# A nanobody against a DUF3833 protein

Our target is a DUF3833 domain-containing protein from Gammaproteobacteria, possibly just one domain of it. The site is a face built mostly of strands, where aromatic side chains lie beside polar ones.

Here is the target: MVQDYTEKQTRRFEVDIVGTVEGKELTLVEDFVFDDGELDQRIWVITKLADGTYQGKADDIIGVATGKEVGNALQWQYDFELKMDDSTITVSFDDWLYRQDEMHVFNLTKIKKFGIEVGTITLFFQRQ

And here is the starting nanobody: EVQLVESGGGLVQAGGSLRLSCVASGISLEDRVLAWYRQPPGNERDWVATISDDEKFYADSVKGRFTVSRDNAKNTLYLQMNSLEPEDTATYYCWDIQNNIWGQGTLVTVSS

Structure prediction before any mutation:
């Protein structure tokens, strides 16, 4: 379940992710299907840095996403540009991936505006 | 100090039911991502169920038989296990995923 606090609405979606590795770059193609039939796609390009942390880029991300391993979790921090009717707002994503087992990952993202949590995204990934 | 303590395990006949509890101290379970795992004798820990807010996720082997839930007033995570099978025999653990804190486990034995 994905919640958007702009009107306390819940928007559900499914996402299919296909990853390819080329050298030190991991490309993730995310294809979204929302419960109202809307389709969207996001492409991440992720690089592992020498210090063991990660950087990621995507078209709708402002700047560079930074990622790090914390125990059995992978934590990402990035800014995301939300498009509203005729305006755009910037929110921060505190994005956590928790390994459940070798085939399952739980993803919890907290969406923040000015340091205040305004929404969450919950995803459950199953390896195919 | 943060602790998770499981209880409710025991011996039950196949087809029976048990309700496991996981009581937290030192932290509030409200709004946390919590999971149940089980370790069959001589085997690795297997994921059973995860709860985040009102979203619940289950391993295929327990779907339709097990229900995870949370009672925030009692600071307790539950696992309702119905239609138990001998293959469900295991030590069951609760896990606070975000803090990487495990309970000590409660043994469930399902006899045929």
């Amino acid at each position: 379940m994905v919640q958007d606090y702009t009107e306390k609405q819940t928007r559900r979606f499914e996402v299919d992710i296909v990853g390819t590795v080329e050298g030190k770059e991991l490309t993730l193609v995310e294809d979204f299907v929302f419960d109202d039939g809307e389709l969207d796609q996001r492409i991440w390009v992720i690089t592992k840095l020498a210090d063991g942390t990660y950087q990621g880029k995507a078209d709708d991300i402002i700047g560079v996403a930074t990622g790090k391993e914390v125990g059995n979790a992978l934590q990402w921090q990035y800014d995301f540009e939300l498009k509203m009717d005729d305006s755009t707002i910037t929110v921060s994503f505190d994005d956590w991936l928790y390994r459940q087992d070798e085939m399952h990952v739980f993803n919890l993202t907290k969406i923040k505006k000015f340091g205040i949590e305004v929404g969450t995204i919950t995803l459950f990934f199953q390896r195919q | 100090e943060v602790q998770l303590v499981e209880s409710g395990g025991g011996l039950v006949q196949a087809g029976g039911s048990l309700r496991l509890s996981c009581v937290a101290s030192g932290i509030s379970l409200e709004d946390r991502v919590l999971a149940w795992y089980r370790q069959p004798p001589g085997n690795e820990r297997d994921w059973v169920a995860t709860i985040s807010d009102d979203e619940k996720f289950y391993a295929d082997s327990v779907k339709g038989r097990f229900t995870v839930s949370r009672d925030n007033a009692k600071n307790t995570l539950y696992l309702q296990m119905n239609s138990l099978e001998p293959e469900d025999t295991a030590t069951y653990y609760c896990w606070d995923i975000q803090n990487n804190i495990w309970g000590q486990g409660t043994l469930v034995t399902v006899s045929s």

Every structure and effect we discuss is a model's prediction, plausible but untested. Numbering runs sequentially along each chain, with no antibody scheme.

At the outset, the binder's Val33, Ser52 and Phe57 gather on target Phe106, while its Ile97 and Gln98 rest on target Tyr98. Binder Tyr37, Trp47 and Thr50 surround target Gln100, and binder Glu55 forms a salt bridge with target Arg12. We compare each mutant with the template, meaning the best design so far.

## Tyrosine in place of Phe57, asparagine in place of Ile97

We begin with this pair, in CDR2 and CDR3, and the predicted effect is positive. Tyr57 keeps phenylalanine's packing on target Phe106 and Phe124, though not on Thr122. Asn97 stays against target Tyr98 and adds a hydrogen bond to target Gln100, which isoleucine's side chain cannot make. We cannot divide the credit, and both changes enter the template.

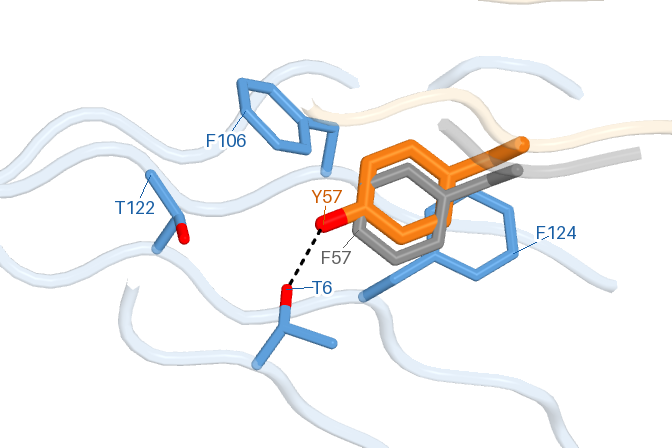
Tyrosine in place of Phe57 near target Phe106, Thr122 and Phe124, with the old side chain gray, the new one orange and target residues blue. Dashes in these pictures mark polar contacts in a single prediction; only those that persist from model to model count as bonds in the text.

## Threonine in place of Ser52

Threonine at this CDR2 position has a strongly negative predicted effect. Serine lies against target Phe106, but the mutant has no reliable placement on the target. Branching so near the backbone may be awkward here.

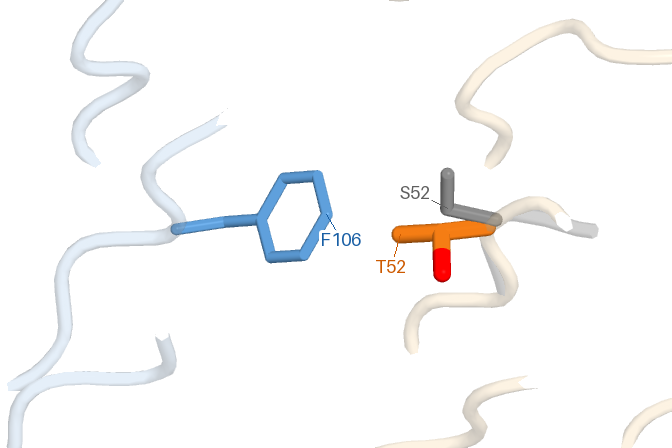
Threonine in place of Ser52, overlaid on the template's pose beside target Phe106.

## Arginine in place of Thr50

With arginine at 50, also in CDR2, the prediction is sharply negative. Threonine hydrogen-bonds to target Gln100, whereas the mutant cannot be docked with confidence. A long, charged side chain probably fits poorly where a short hydroxyl serves.

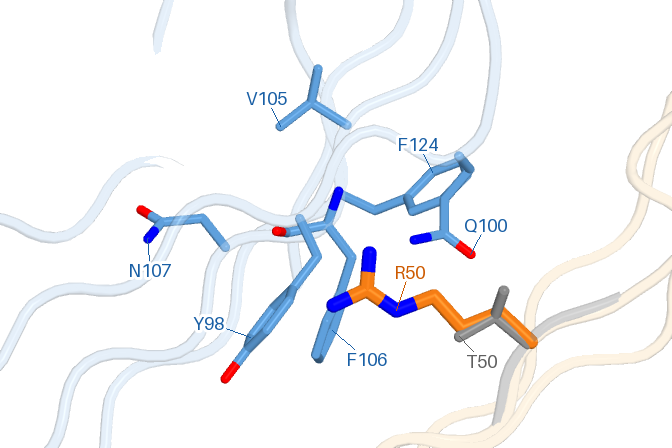
Arginine in place of Thr50, overlaid on the template's pose near target Tyr98, Gln100 and Phe106.

## Serine in place of Thr50, aspartate in place of Ser52

Together, these changes have a large negative predicted effect. The template's residues meet target Gln100 and Phe106, respectively; the mutant's pose is uncertain. Losing a methyl group or putting charge beside an aromatic ring could each be responsible.

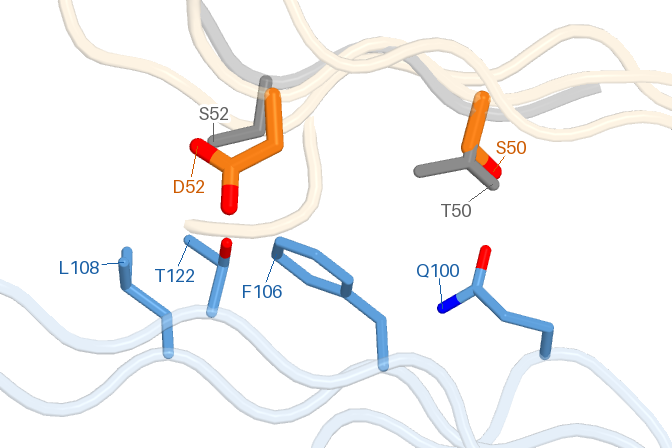
Serine in place of Thr50 and aspartate in place of Ser52, overlaid on the template's pose near target Gln100 and Phe106.

## Aspartate in place of Asn97

Aspartate at 97 comes out strongly negative in the prediction. Asparagine touches target Tyr98 and bonds to target Gln100, but now no dependable pose emerges. The shapes are nearly identical, so the likely problem is the added charge or the lost hydrogen-bond donor.

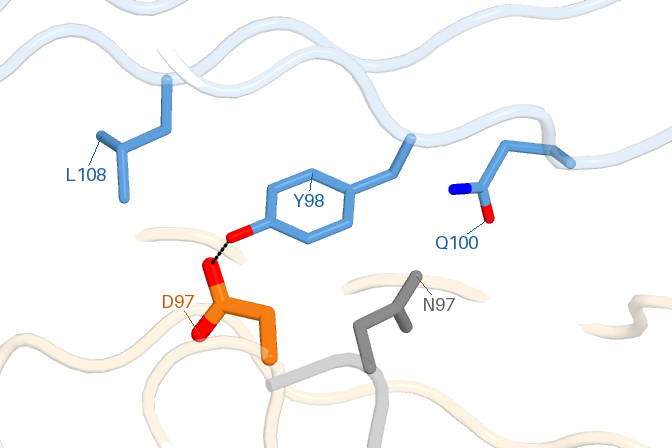
Aspartate in place of Asn97, with target Tyr98, Gln100 and Leu108.

## Serine in place of Tyr57

For serine at 57, the predicted effect is heavily negative, and the binding arrangement becomes unclear. Tyrosine's ring covers target Phe106 and Phe124, and serine is presumably too small to do so.

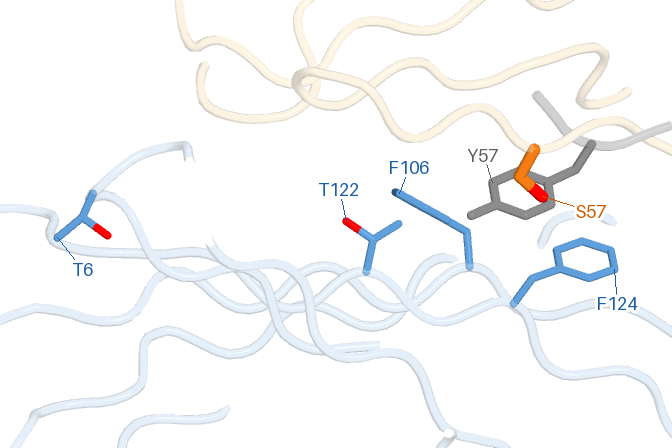
Serine in place of Tyr57, with target Phe106, Thr122 and Phe124.

## Arginine in place of Asn100

Arginine at the binder's position 100, in CDR3, gives a positive predicted effect. Asparagine has no consistent partner, and arginine only grazes the target's Val70, Gly71 and Asn72. Elsewhere, binder Glu55 picks up packing on target Met1 and a salt bridge to target Arg12. Arginine's own light contacts hardly explain the gain, but this mutant becomes the template.

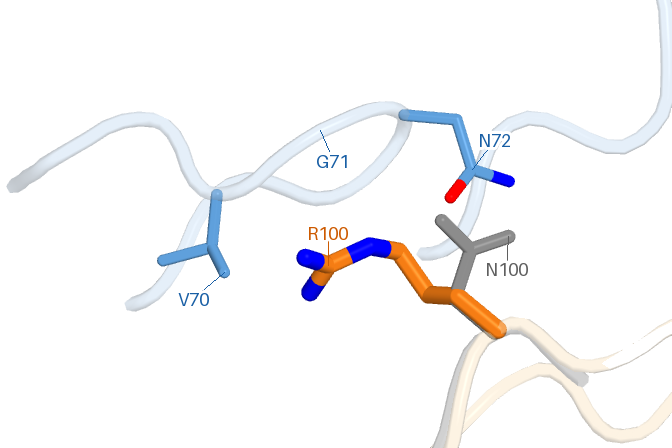
Arginine in place of binder Asn100, with target Val70, Gly71 and Asn72.

## Arginine in place of Tyr57

The predicted effect of arginine at 57 is strongly negative. Where tyrosine sits on target Phe106 and Phe124, we are left without a trustworthy pose. Bulk alone seems insufficient; the patch appears to prefer a ring.

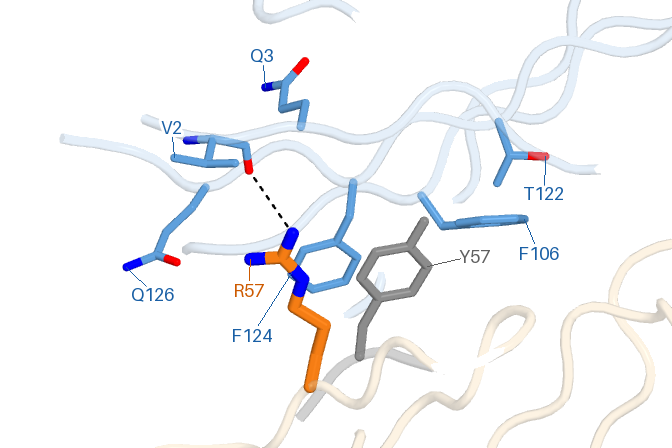
Arginine in place of Tyr57, with target Phe106, Thr122 and Phe124.

## Valine in place of Ala35

Valine here in CDR1 has a large negative predicted effect. Like alanine, it just brushes target Gln100. However, binder Thr50 stops packing on that glutamine, binder Asn97 loses its hydrogen bond to it, and binder Glu55 leaves target Met1. The extra bulk may disturb its neighbours.

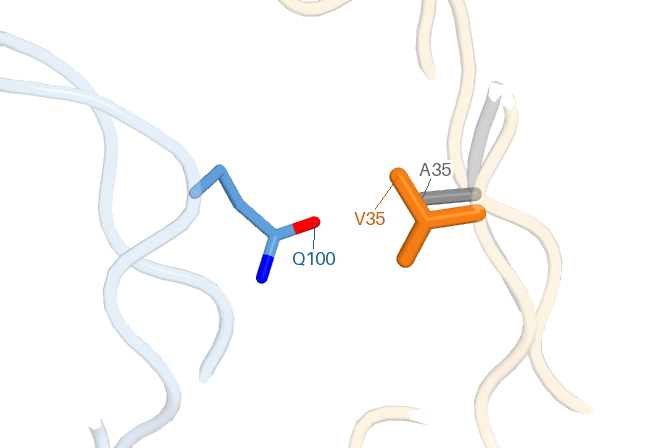
Valine in place of Ala35, beside target Gln100.

## Asparagine in place of Ala35

With asparagine at 35, the predicted effect is again strongly negative. Alanine's light touch on target Gln100 becomes a hydrogen bond, and binder Arg100 bonds to target Asn72. Yet the binder loses Thr50's packing and Asn97's bond at target Gln100, along with Gln98's packing on target Tyr98. As with valine, crowding is a reasonable inference: a new hydrogen bond need not repay what it displaces.

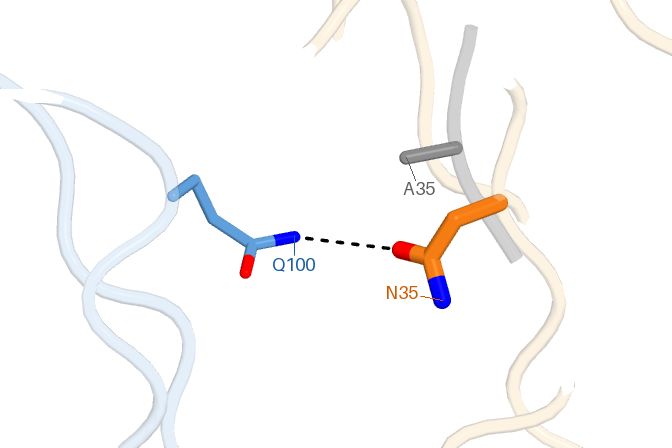
Asparagine in place of Ala35, beside target Gln100.

## Leucine in place of Tyr57, aspartate in place of Asn97

This combination is predicted to be strongly negative and yields no convincing complex. It alters both the ring on target Phe106 and Phe124 and the amide at target Tyr98 and Gln100. Aspartate alone is already damaging, so we cannot judge leucine separately.

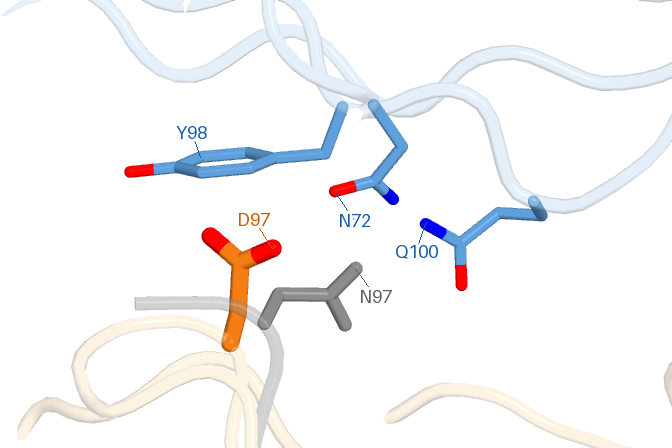
Aspartate in place of Asn97, overlaid on the template's pose near target Asn72, Tyr98 and Gln100.

## Threonine in place of Asn97

Threonine at 97 brings a large negative predicted effect. It keeps asparagine's packing on target Tyr98 but loses the hydrogen bond to target Gln100. Taken with aspartate, this suggests that the neutral amide matters, beyond mere polarity.

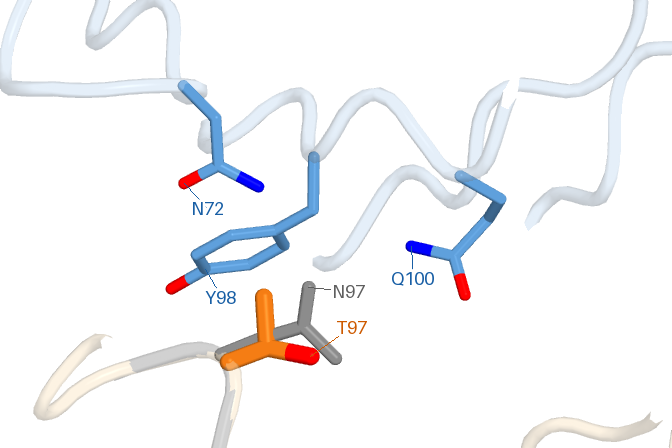
Threonine in place of Asn97, with target Asn72, Tyr98 and Gln100.

## Isoleucine in place of Val33

The predicted effect of isoleucine at 33, in CDR1, is about neutral. Valine contacts target Phe106, and the longer isoleucine also reaches target Tyr98 and Leu108, while binder Glu55 loses touch with target Met1. The added packing brings no clear benefit, so valine stays.

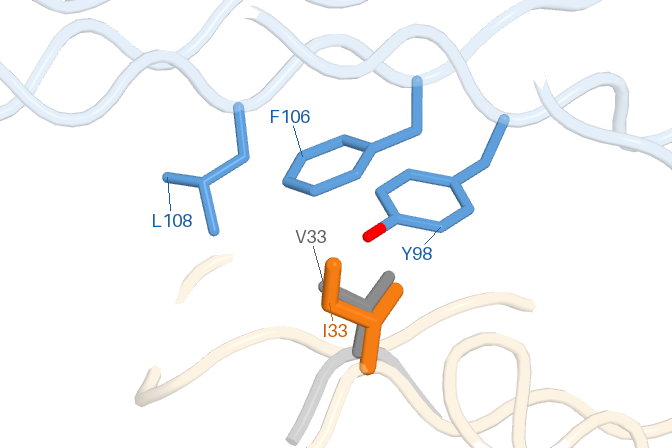
Isoleucine in place of Val33, with target Tyr98, Phe106 and Leu108.

## Tyrosine in place of Ser52

For tyrosine at 52, the predicted effect is positive. Serine meets only target Phe106; tyrosine also lies on target Leu108 and Thr122 and hydrogen-bonds to target Lys110. Binder Asp31 gains a salt bridge with that lysine, though it comes close to the like-charged target Glu117. Binder Glu55 trades its bridge to target Arg12 for a hydrogen bond to target Thr122.

A ring tipped with a hydroxyl plausibly suits this hydrophobic patch with its polar rim, so threonine's trouble is unlikely to be size alone. Tyrosine joins the template.

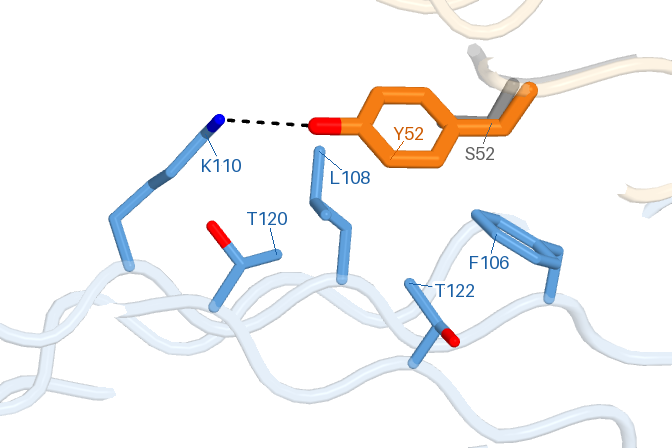
Tyrosine in place of Ser52, with target Phe106, Leu108, Lys110 and Thr122.

## Isoleucine in place of Glu55

Isoleucine at 55, in CDR2, leaves the prediction essentially unchanged. It retains glutamate's packing on target Thr122 but gives up the hydrogen bond there and the contact with target Met1. Binder Thr50 gains contact with target Phe106. Glutamate's charge seems dispensable, though the template keeps it.

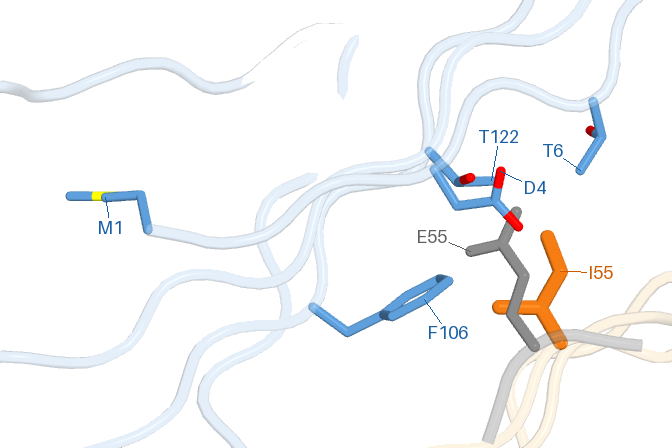
Isoleucine in place of Glu55, with target Met1, Phe106 and Thr122.

## Phenylalanine in place of Asp31

Phenylalanine at 31, in CDR1, is roughly neutral in its predicted effect. It finds no lasting partner, and target Lys110 loses both aspartate's salt bridge and its bond to binder Tyr52. Relief from repulsion by target Glu117 may offset those losses. Aspartate stays.

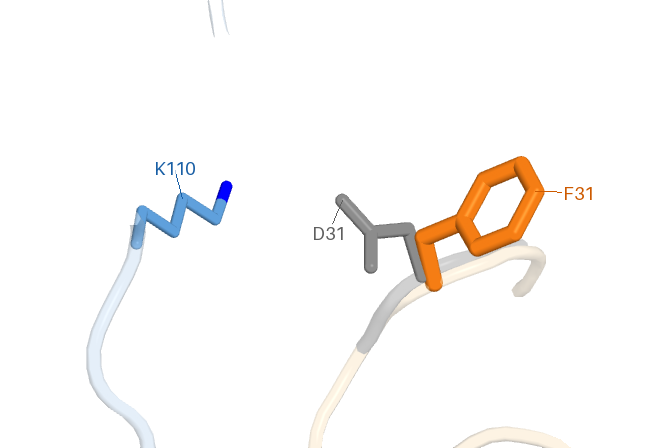
Phenylalanine in place of Asp31, near target Lys110.

## The final design and the target's preferences

The best design carries Tyr52, Tyr57, Asn97 and Arg100. Its modelled interface is confident, and the predicted effect relative to the start is strongly positive.

Here is its sequence: EVQLVESGGGLVQAGGSLRLSCVASGISLEDRVLAWYRQPPGNERDWVATIYDDEKYYADSVKGRFTVSRDNAKNTLYLQMNSLEPEDTATYYCWDNQNRIWGQGTLVTVSS

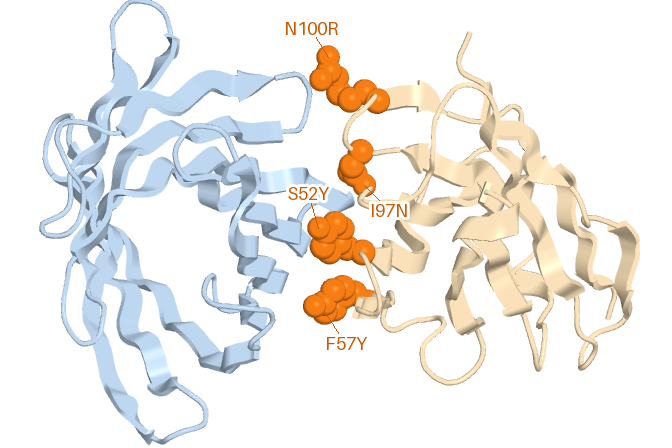
The final complex, with the target pale blue, the binder pale orange and side chains that differ from the start as orange spheres.

So what does this target want? The predictions favor aromatic side chains at binder positions 52 and 57, covering target Phe106, Leu108 and Phe124, with Val33 or isoleucine alongside. Around target Gln100, they favor threonine at 50, a neutral amide at 97 and a small alanine at 35. The binder's framework residues Tyr37 and Trp47 also hold that glutamine, and its Gln98 rests on target Tyr98, though none of these is varied here. Arginine is favored at binder position 100, while 31 and 55 look more forgiving.

The predictions argue against enlarging 35, putting arginine at 50 or threonine at 52, replacing the ring at 57 with serine or arginine, and swapping the amide at 97 for aspartate or threonine.